Target, a putative response regulator from *Methanocella paludicola* (possibly one domain of it): MGRGIAIVDDDKDLVDMYGKILKKRGLTVCFVAHDGHEAINKFAECNPKPSVVIMDNRLPSMHGVEATRKILKIEPKTRVIFLSADIKVENDALDAGAFIFLKKPASIYDIIKAIKSAC
Starting binder, a 70-residue minibinder: QSLSLKEMLKRLKKPLAGTPQQKSFDHVEKKYEENEDDADDEDSEAYLEARSFIKQAEEKFKALGISFLQ

In silico complex, binder last:
């Protein structure tokens, strides 16, 4: 298990901004992905595995709930922080094994706090 | 109709008032105001926090059929 963070969201601008903020806070971004299948492939190839994945639900090839299940099947110790504008998926995300669900919009303060809780 | 980050944040205040996200908004607004000299630096934390929060809010309100940036 690595100390790194992966970011999965189809909004490339948002992913870029999160990456910059996390790096300014001394956190390592292992990879970014913009769809569910990309996320699974990069996660499978990543060594060491990221300790935290920030996951959005609305992804092109595979929704984040299913991507969460698949990631945790590969590495159960990874903590998934689910970040979504759709509160209706909260129970599905937690049932899939997400460590925590954050409702968009979330401040960077909220996101960093969640990352610290997951480590 | 290009809006500044300051104006975009200002427009978010009312729709987020009384919601669970109000405290998160208040934190973002305060940090932006306290770091106004950094507001035009796209690599500053104040800019990135404000812009990312607005981007997420746009996604939320678009899903609800509401626009605050018209």

Response regulators are signalling proteins, typically switched by phosphorylation of an aspartate. The site here combines several surfaces of the target. One helix offers D13, L14, M17, Y18, K20, I21 and K24, with R25 at its end. Loops add D11, D56, R58, A85, and the stretch K104 to S107, which leads into I108, Y109 and D110. Acidic residues therefore sit near D11, basic ones around R25 and K103/K104, and greasy patches lie between them. The binder meets this site with its helices 2 and 3 and the loop between them.

Every effect on binding described here comes from a computed judgement of the interface, not from an experiment, and the structures are models too. The incumbent is the best design so far, beginning with the starting binder.

## Round 1: D43I and L48V

**Problem:** In the binder's loop before helix 3, D43 forms a salt bridge with target K20, and its backbone hydrogen-bonds to K24. On helix 3, L48 packs against M17, K20, I21 and K24. Would the D43I, L48V variant be preferred over the incumbent for engaging the target?

**Solution:** No, the incumbent is predicted to bind better, and it stays. I43 keeps only the backbone hydrogen bond to K24, and V48 reaches only M17 and I21. A likely reason is that isoleucine has no charge to offer K20 and valine is smaller than leucine, though the two effects can't be separated.

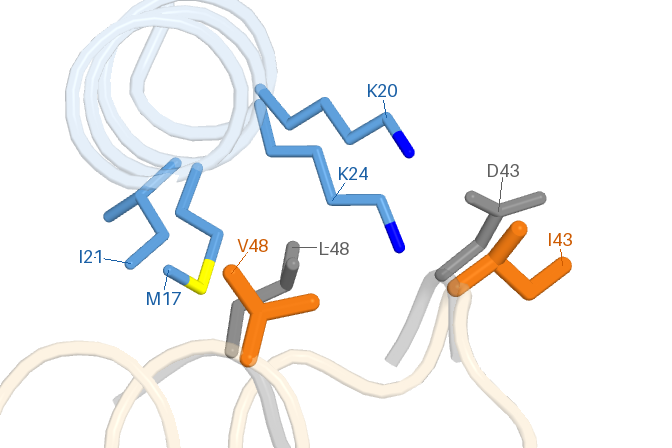
Close-up of L48V and D43I near target M17, K20, I21 and K24, with the old side chains gray, the new ones orange and the target's residues blue. These views use one predicted model apiece and draw its polar contacts as dashes; some don't hold up in repeat predictions, and the text doesn't count them.

## Round 2: A57M and K60E

**Problem:** Both positions are on helix 3. A57 packs on target P105, while K60 makes only marginal contact with A85, K104 and P105. Does the binder bind the target better with A57M and K60E?

**Solution:** No, the model expects worse binding, and the incumbent stays. M57 still packs on P105, and E60 even gains a salt bridge with K103, but the neighbouring E59 no longer packs on A85. The new salt bridge evidently doesn't pay for the change. The longer methionine may fit less well than alanine, but the contacts don't settle it.

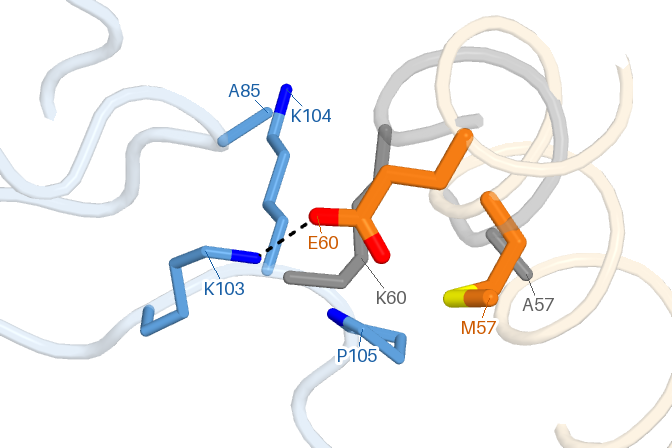
Close-up of K60E and A57M with target A85, K103, K104 and P105.

## Round 3: E45A and E49I

**Problem:** Two glutamates on helix 3 face target R25. E45 packs on it and forms a salt bridge with it; E49 forms another and also packs on I108. What is the expected binding outcome of E45A with E49I?

**Solution:** Probably much diminished binding, so the incumbent stays. A45 holds no steady contact. I49 packs on I21, I108 and Y109, and the binder's K31 shifts from near R25 to pack on Y109, while E59 loses A85. The likely cost is charge: R25 loses both of its acidic partners, and added greasy contact doesn't make up for it.

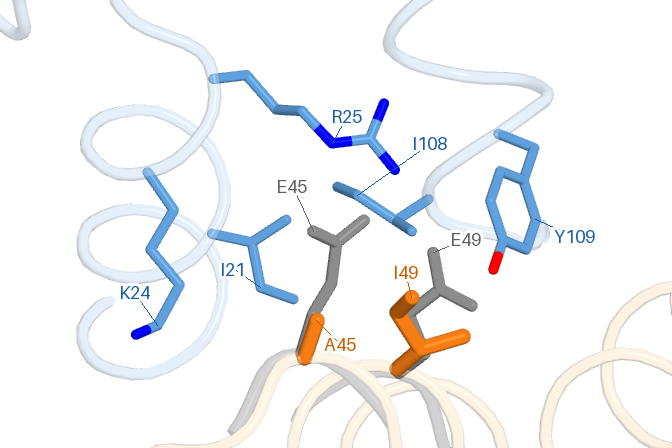
Close-up of E49I and E45A with target I21, K24, R25, I108 and Y109.

## Round 4: E45Q and E59R

**Problem:** E45 again starts with its packing and salt bridge to R25. Further along helix 3, E59 forms salt bridges with target R58 and K104 and packs on A85 and K104, but lies close to the like-charged D56. Give me a call on E45Q with E59R: keep, cut, or indifferent?

**Solution:** Cut; predicted binding worsens sharply. The incumbent stays. The model finds no placement it trusts, so there are no new contacts to read. One plausible factor is that glutamine is polar but uncharged and can't replace E45's salt bridge, though the share owed to E59R is unknown.

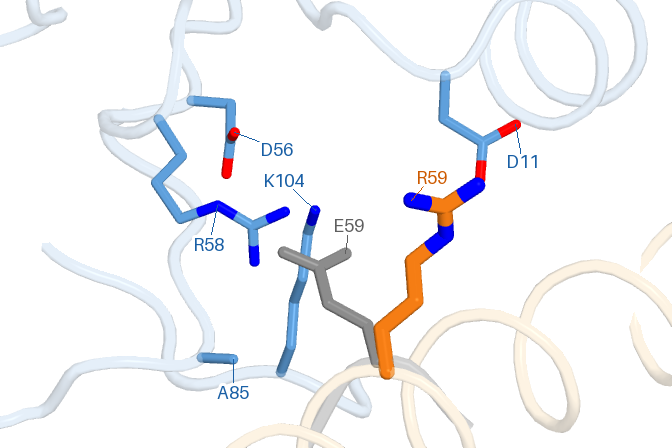
Close-up of E59R, laid onto the earlier design's pose, with target D11, D56, R58, A85 and K104.

## Round 5: E45N, L48Y, F53L and E59D

**Problem:** Four helix 3 residues change together. E45 pairs with R25; L48 packs on M17, K20, I21 and K24; F53 packs on P105, A106 and S107; E59 bridges R58 and K104 and packs on A85 and K104. How does the E45N, L48Y, F53L, E59D variant stack up against the incumbent on binding?

**Solution:** Far behind it, by prediction, and the incumbent stays. Again the modelled complex has no dependable arrangement. Asparagine lacks the charge that E45 offers R25, which may contribute, but with four edits at once the blame can't be assigned.

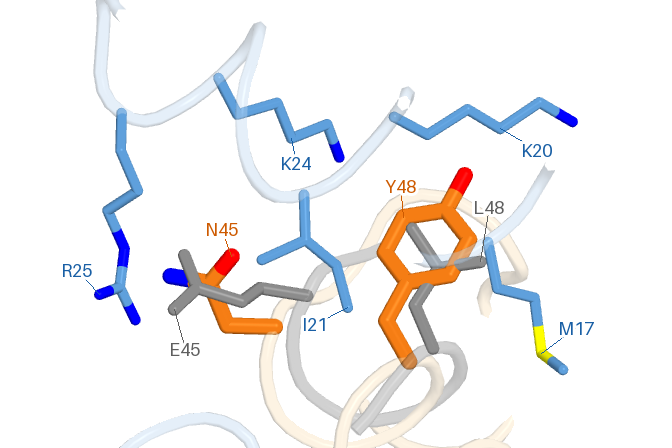
Close-up of L48Y and E45N with target M17, K20, I21, K24 and R25.

## Round 6: E59R and K60Y

**Problem:** E59 has its salt bridges to R58 and K104, its packing on A85 and K104, and its uneasy closeness to D56. K60 beside it only grazes A85, K104 and P105. Would the E59R, K60Y variant be preferred over the incumbent for engaging the target?

**Solution:** No; neither is predicted to bind better, and the incumbent stays. R59 forms salt bridges with D9 and D10 but now sits near the like-charged R58. Y60 packs on A85 and P105, and the binder's K55 loses its packing on D13. The level result may reflect a trade, with the reversed charge giving up basic partners for acidic ones.

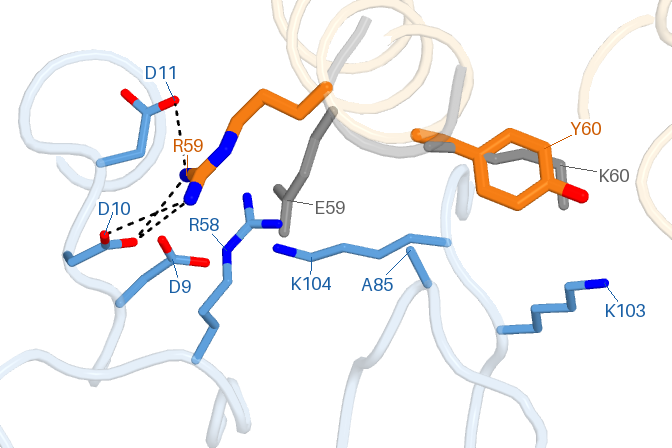
Close-up of E59R and K60Y with target D9, D10, D11, R58, A85, K103 and K104.

## Round 7: D43N, L48F, E49S and F53L

**Problem:** D43 has its salt bridge to K20 and backbone hydrogen bond to K24; L48 packs on M17, K20, I21 and K24; E49 bridges R25 and packs on I108; F53 packs on P105, A106 and S107. Does the binder bind the target better with these four edits?

**Solution:** No, predicted binding is worse, and the incumbent stays. N43 keeps the backbone hydrogen bond, F48 loses only K24, S49 moves to Y109, and L53 holds all three of F53's contacts. Elsewhere L16 reaches P105, S24 hydrogen-bonds to S107, V28 trades S107 for Y109, K31 moves off R25 and E59 loses A85. The probable loss is electrostatic, since N43 and S49 are uncharged and both salt bridges disappear.

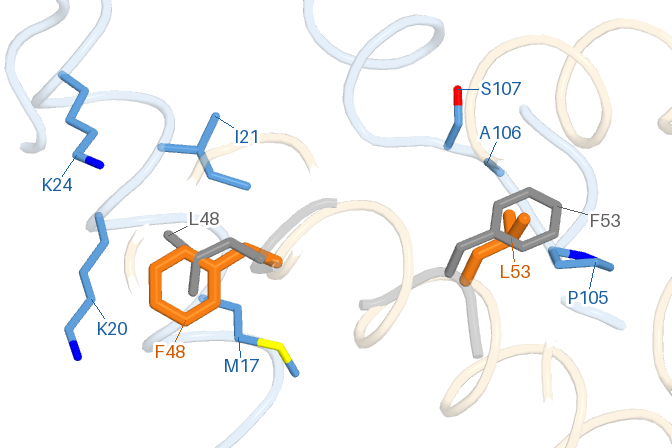
Close-up of L48F and F53L with target M17, K20, I21, K24, P105, A106 and S107.

## Round 8: H27F, K55Y, E59L and K60Y

**Problem:** On helix 2, H27 packs on target Y109. On helix 3, K55 packs on D11, D13 and M17 and forms a salt bridge with D11; E59 bridges R58 and K104; K60 makes slight contact at A85, K104 and P105. What is the expected binding outcome of the four edits?

**Solution:** Probably diminished binding, so the incumbent stays. F27 still packs on Y109, Y55 keeps D11 and M17, L59 only skims D11, and Y60 packs on P105. E49 gains S107, and K31 is no longer near R25. A fair inference is that uncharged side chains at 55 and 59 waste the charged partners there, though no single edit is isolated.

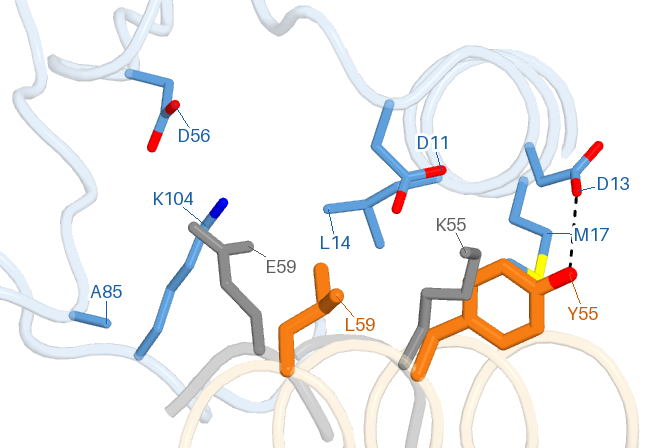
Close-up of K55Y and E59L with target D11, D13, L14, M17, D56, A85 and K104.

## Round 9: Q21F and S52A

**Problem:** Q21 on helix 2 packs on target P105. S52 on helix 3 packs on M17. Give me a call on Q21F with S52A: keep, cut, or indifferent?

**Solution:** Keep; predicted binding improves, and both edits enter the new incumbent. F21 packs on K103, K104 and P105, while A52 still packs on M17. E45 now also packs on K24, and E49 on I21. The larger aromatic ring at 21 probably covers more of the target, though S52A may share the credit.

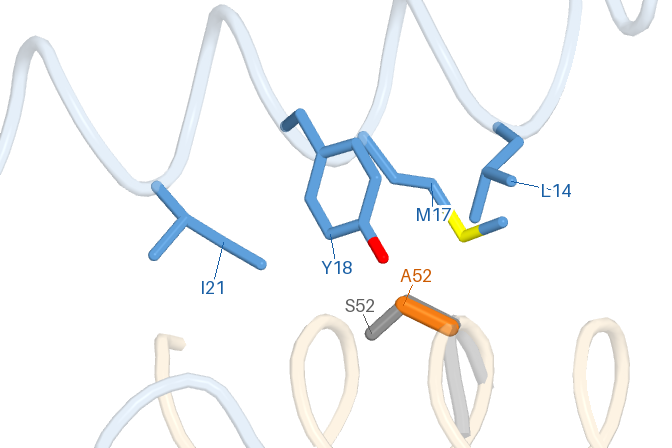
Close-up of S52A with target L14, M17, Y18 and I21.

## Round 10: P20E and L64Q

**Problem:** Neither P20, in the loop before helix 2, nor L64, on helix 3, steadily touches the target. How does the P20E, L64Q variant stack up against the incumbent on binding?

**Solution:** Ahead of it, by prediction, and both edits are carried forward. E20 packs on K103 and forms a salt bridge with it. Q64 still touches nothing, and E59 now lies near the like-charged D9. The likeliest contribution is E20's negative charge meeting a lysine, although the edits aren't tested apart.

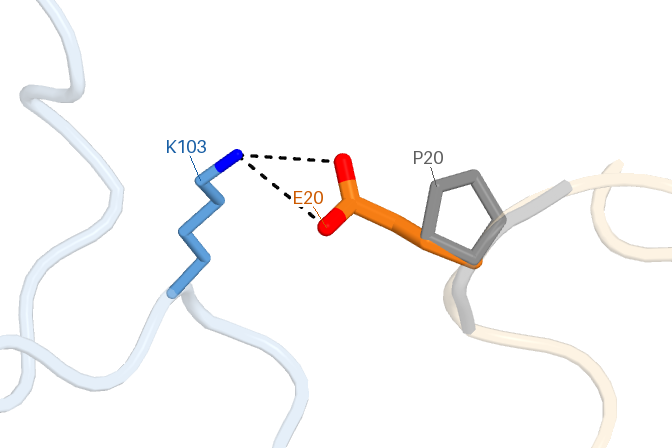
Close-up of P20E with target K103.

## Round 11: E45A and A57L

**Problem:** In the incumbent, E45 packs on K24 and forms a salt bridge with R25, and A57 packs on P105. Would the E45A, A57L variant be preferred over the incumbent for engaging the target?

**Solution:** No, the incumbent is predicted to bind far better, and it stays. A45 has only faint contact with K24, and L57, despite its size, only faint contact with P105. F21 loses K104, V28 loses S107 and R51 loses M17. Losing the charge opposite R25 probably hurts, and the bulkier residue at 57 may add to it.

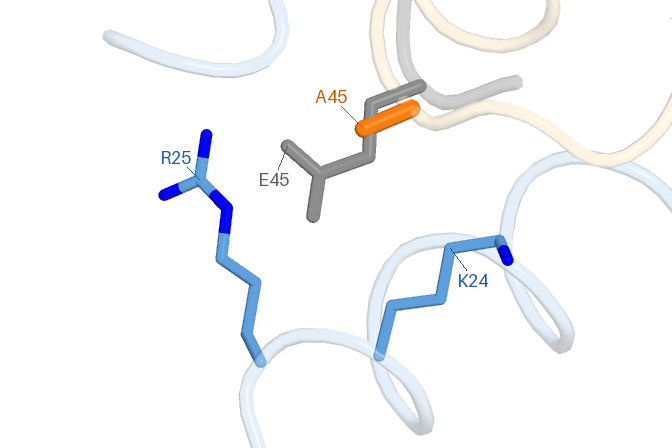
Close-up of E45A with target K24 and R25.

## Round 12: K10E, P15A, H27Q and A63L

**Problem:** K10 and P15 on helix 1, H27 on helix 2 and A63 on helix 3 all lack steady target contact in the incumbent. Does the binder bind the target better with these four edits?

**Solution:** Yes, better by prediction, and all four are carried forward. Q27 hydrogen-bonds to S107 and packs on Y109, and L63 packs on R58 and A85, while E10 and A15 touch nothing. There are losses too: E20 keeps its salt bridge but not its packing on K103, and D43 loses its salt bridge with K20. The gain plausibly comes from the new contacts at 27 and 63, with the division between them unknown.

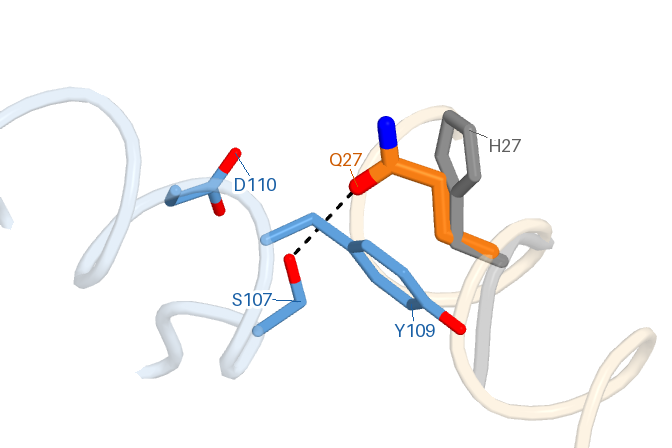
Close-up of H27Q with target S107, Y109 and D110.

## Round 13: A17K and D38K

**Problem:** A17 and D38 lie in binder loops, without steady contact to the target. What is the expected binding outcome of A17K with D38K?

**Solution:** Probably unchanged binding, so the incumbent stays. Neither lysine gains a steady contact. Charge placed away from the interface apparently has little to act on.

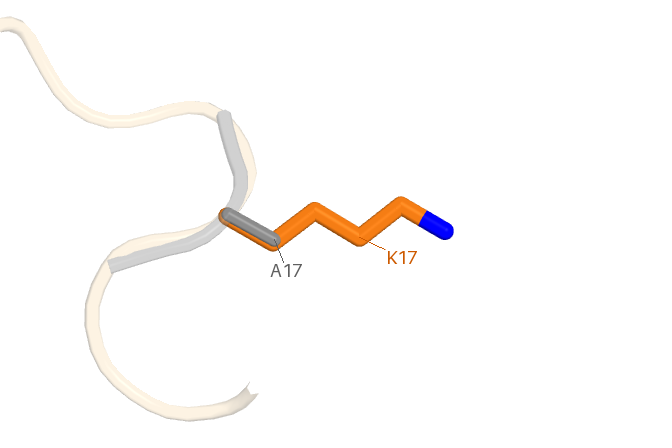
Close-up of A17K, with no target residue close enough to be drawn.

## Round 14: K23E and E33K

**Problem:** K23 and E33 are both on helix 2, and neither holds a target residue. The edits reverse the charge at each. Give me a call on K23E with E33K: keep, cut, or indifferent?

**Solution:** Indifferent; predicted binding is flat, and the incumbent stays. E23 and K33 make no steady contact either, which fits the small effect.

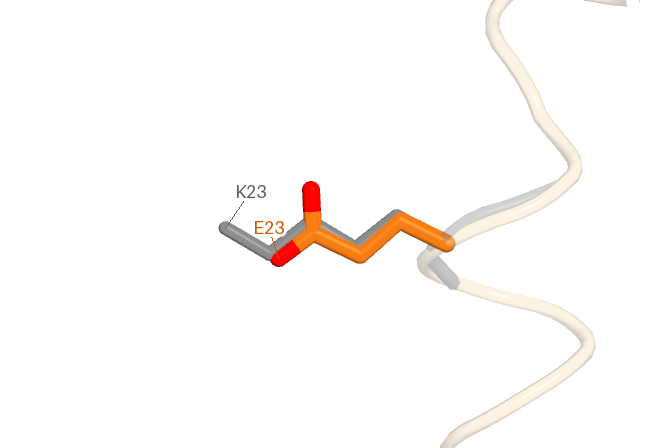
Close-up of K23E, with no target residue close enough to be drawn.

## Round 15: E45R, L48T, F53Y and A57E

**Problem:** E45 packs on K24 and bridges R25; L48 packs on K20, I21 and K24; F53 packs on P105, A106 and S107; A57 packs on P105. How does the E45R, L48T, F53Y, A57E variant stack up against the incumbent on binding?

**Solution:** Far behind it, by prediction, and the incumbent stays. No reliable pose emerges, so new contacts can't be described. Arginine at 45 would put positive charge where the target is already positive, a likely problem, but the other three edits may matter as well.

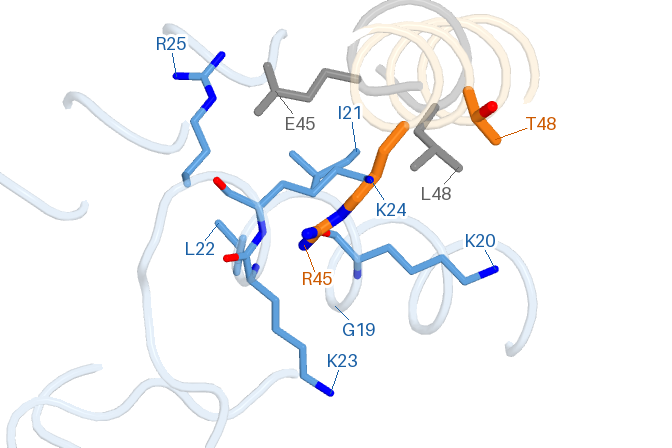
Close-up of L48T and E45R, laid onto the earlier design's pose, with target residues G19 to R25.

## Round 16: E49I and A57I

**Problem:** E49 packs on I21 and I108 and forms a salt bridge with R25. A57 packs on P105. Would the E49I, A57I variant be preferred over the incumbent for engaging the target?

**Solution:** No, the incumbent is predicted to bind far better, and it stays. I49 packs on I21, I108 and Y109, and I57 still packs on P105. A52 gains Y18, R51 loses M17, and E59 moves away from D9 and D56. Packing is largely kept, so the lost salt bridge to R25 is the clearest suspect, with the bulk at 57 another.

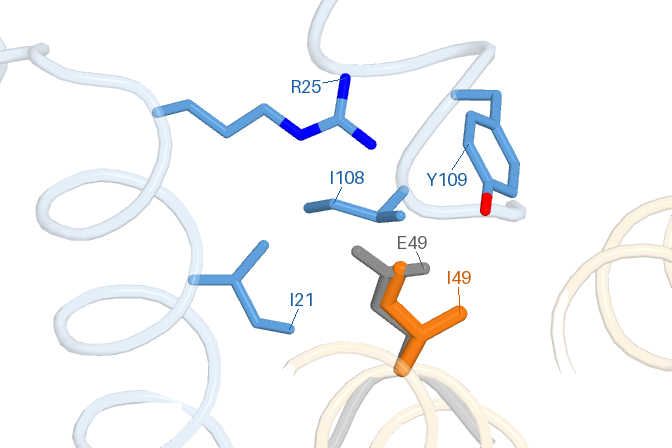
Close-up of E49I with target I21, R25, I108 and Y109.

## The final design

The best design is the incumbent from round 12, predicted to bind far better than the starting binder. It carries K10E, P15A, P20E, Q21F, H27Q, S52A, A63L and L64Q.

Final binder: QSLSLKEMLERLKKALAGTEFQKSFDQVEKKYEENEDDADDEDSEAYLEARAFIKQAEEKFKLQGISFLQ

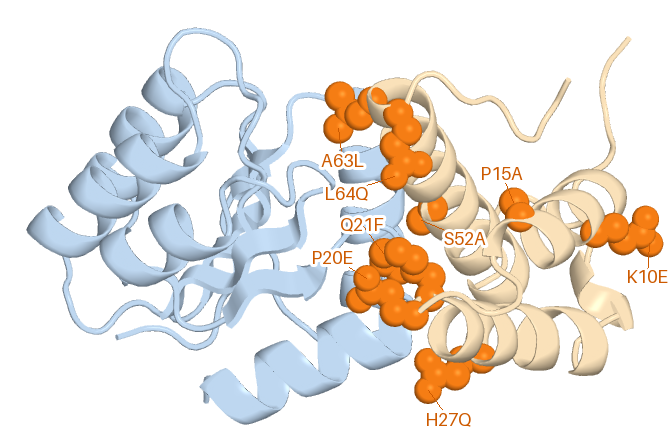
The whole final complex, with the target pale blue, the binder pale orange and the side chains that differ from the start shown as orange spheres.

## What this target wants from a binder

The predictions favor a helix 3 that keeps acidic side chains facing target R25. At 45, alanine, glutamine, asparagine and arginine all appear in variants that fare far worse; at 49, isoleucine and serine also appear only in losing variants. Every one of these came with other edits, so the pattern is suggestive rather than proven.

Between the charges, the predictions favor leucine at 48, phenylalanine at 53 and small alanine at 57, where every larger residue tried belongs to a losing variant. K55 suits the acidic D11 and D13. Position 59 is less clear: arginine there is tolerated alongside K60Y, but not alongside E45Q.

Around K103 to Y109, the favored additions are an acid at 20, an aromatic at 21 and a polar glutamine at 27, with leucine at 63 covering R58 and A85. A new salt bridge is no guarantee, as K60E with A57M shows. What to avoid is giving up charge opposite R25 for grease, or adding bulk at 57. Charge changes at positions that don't touch the target, such as 17, 38, 23 and 33, are expected to matter little.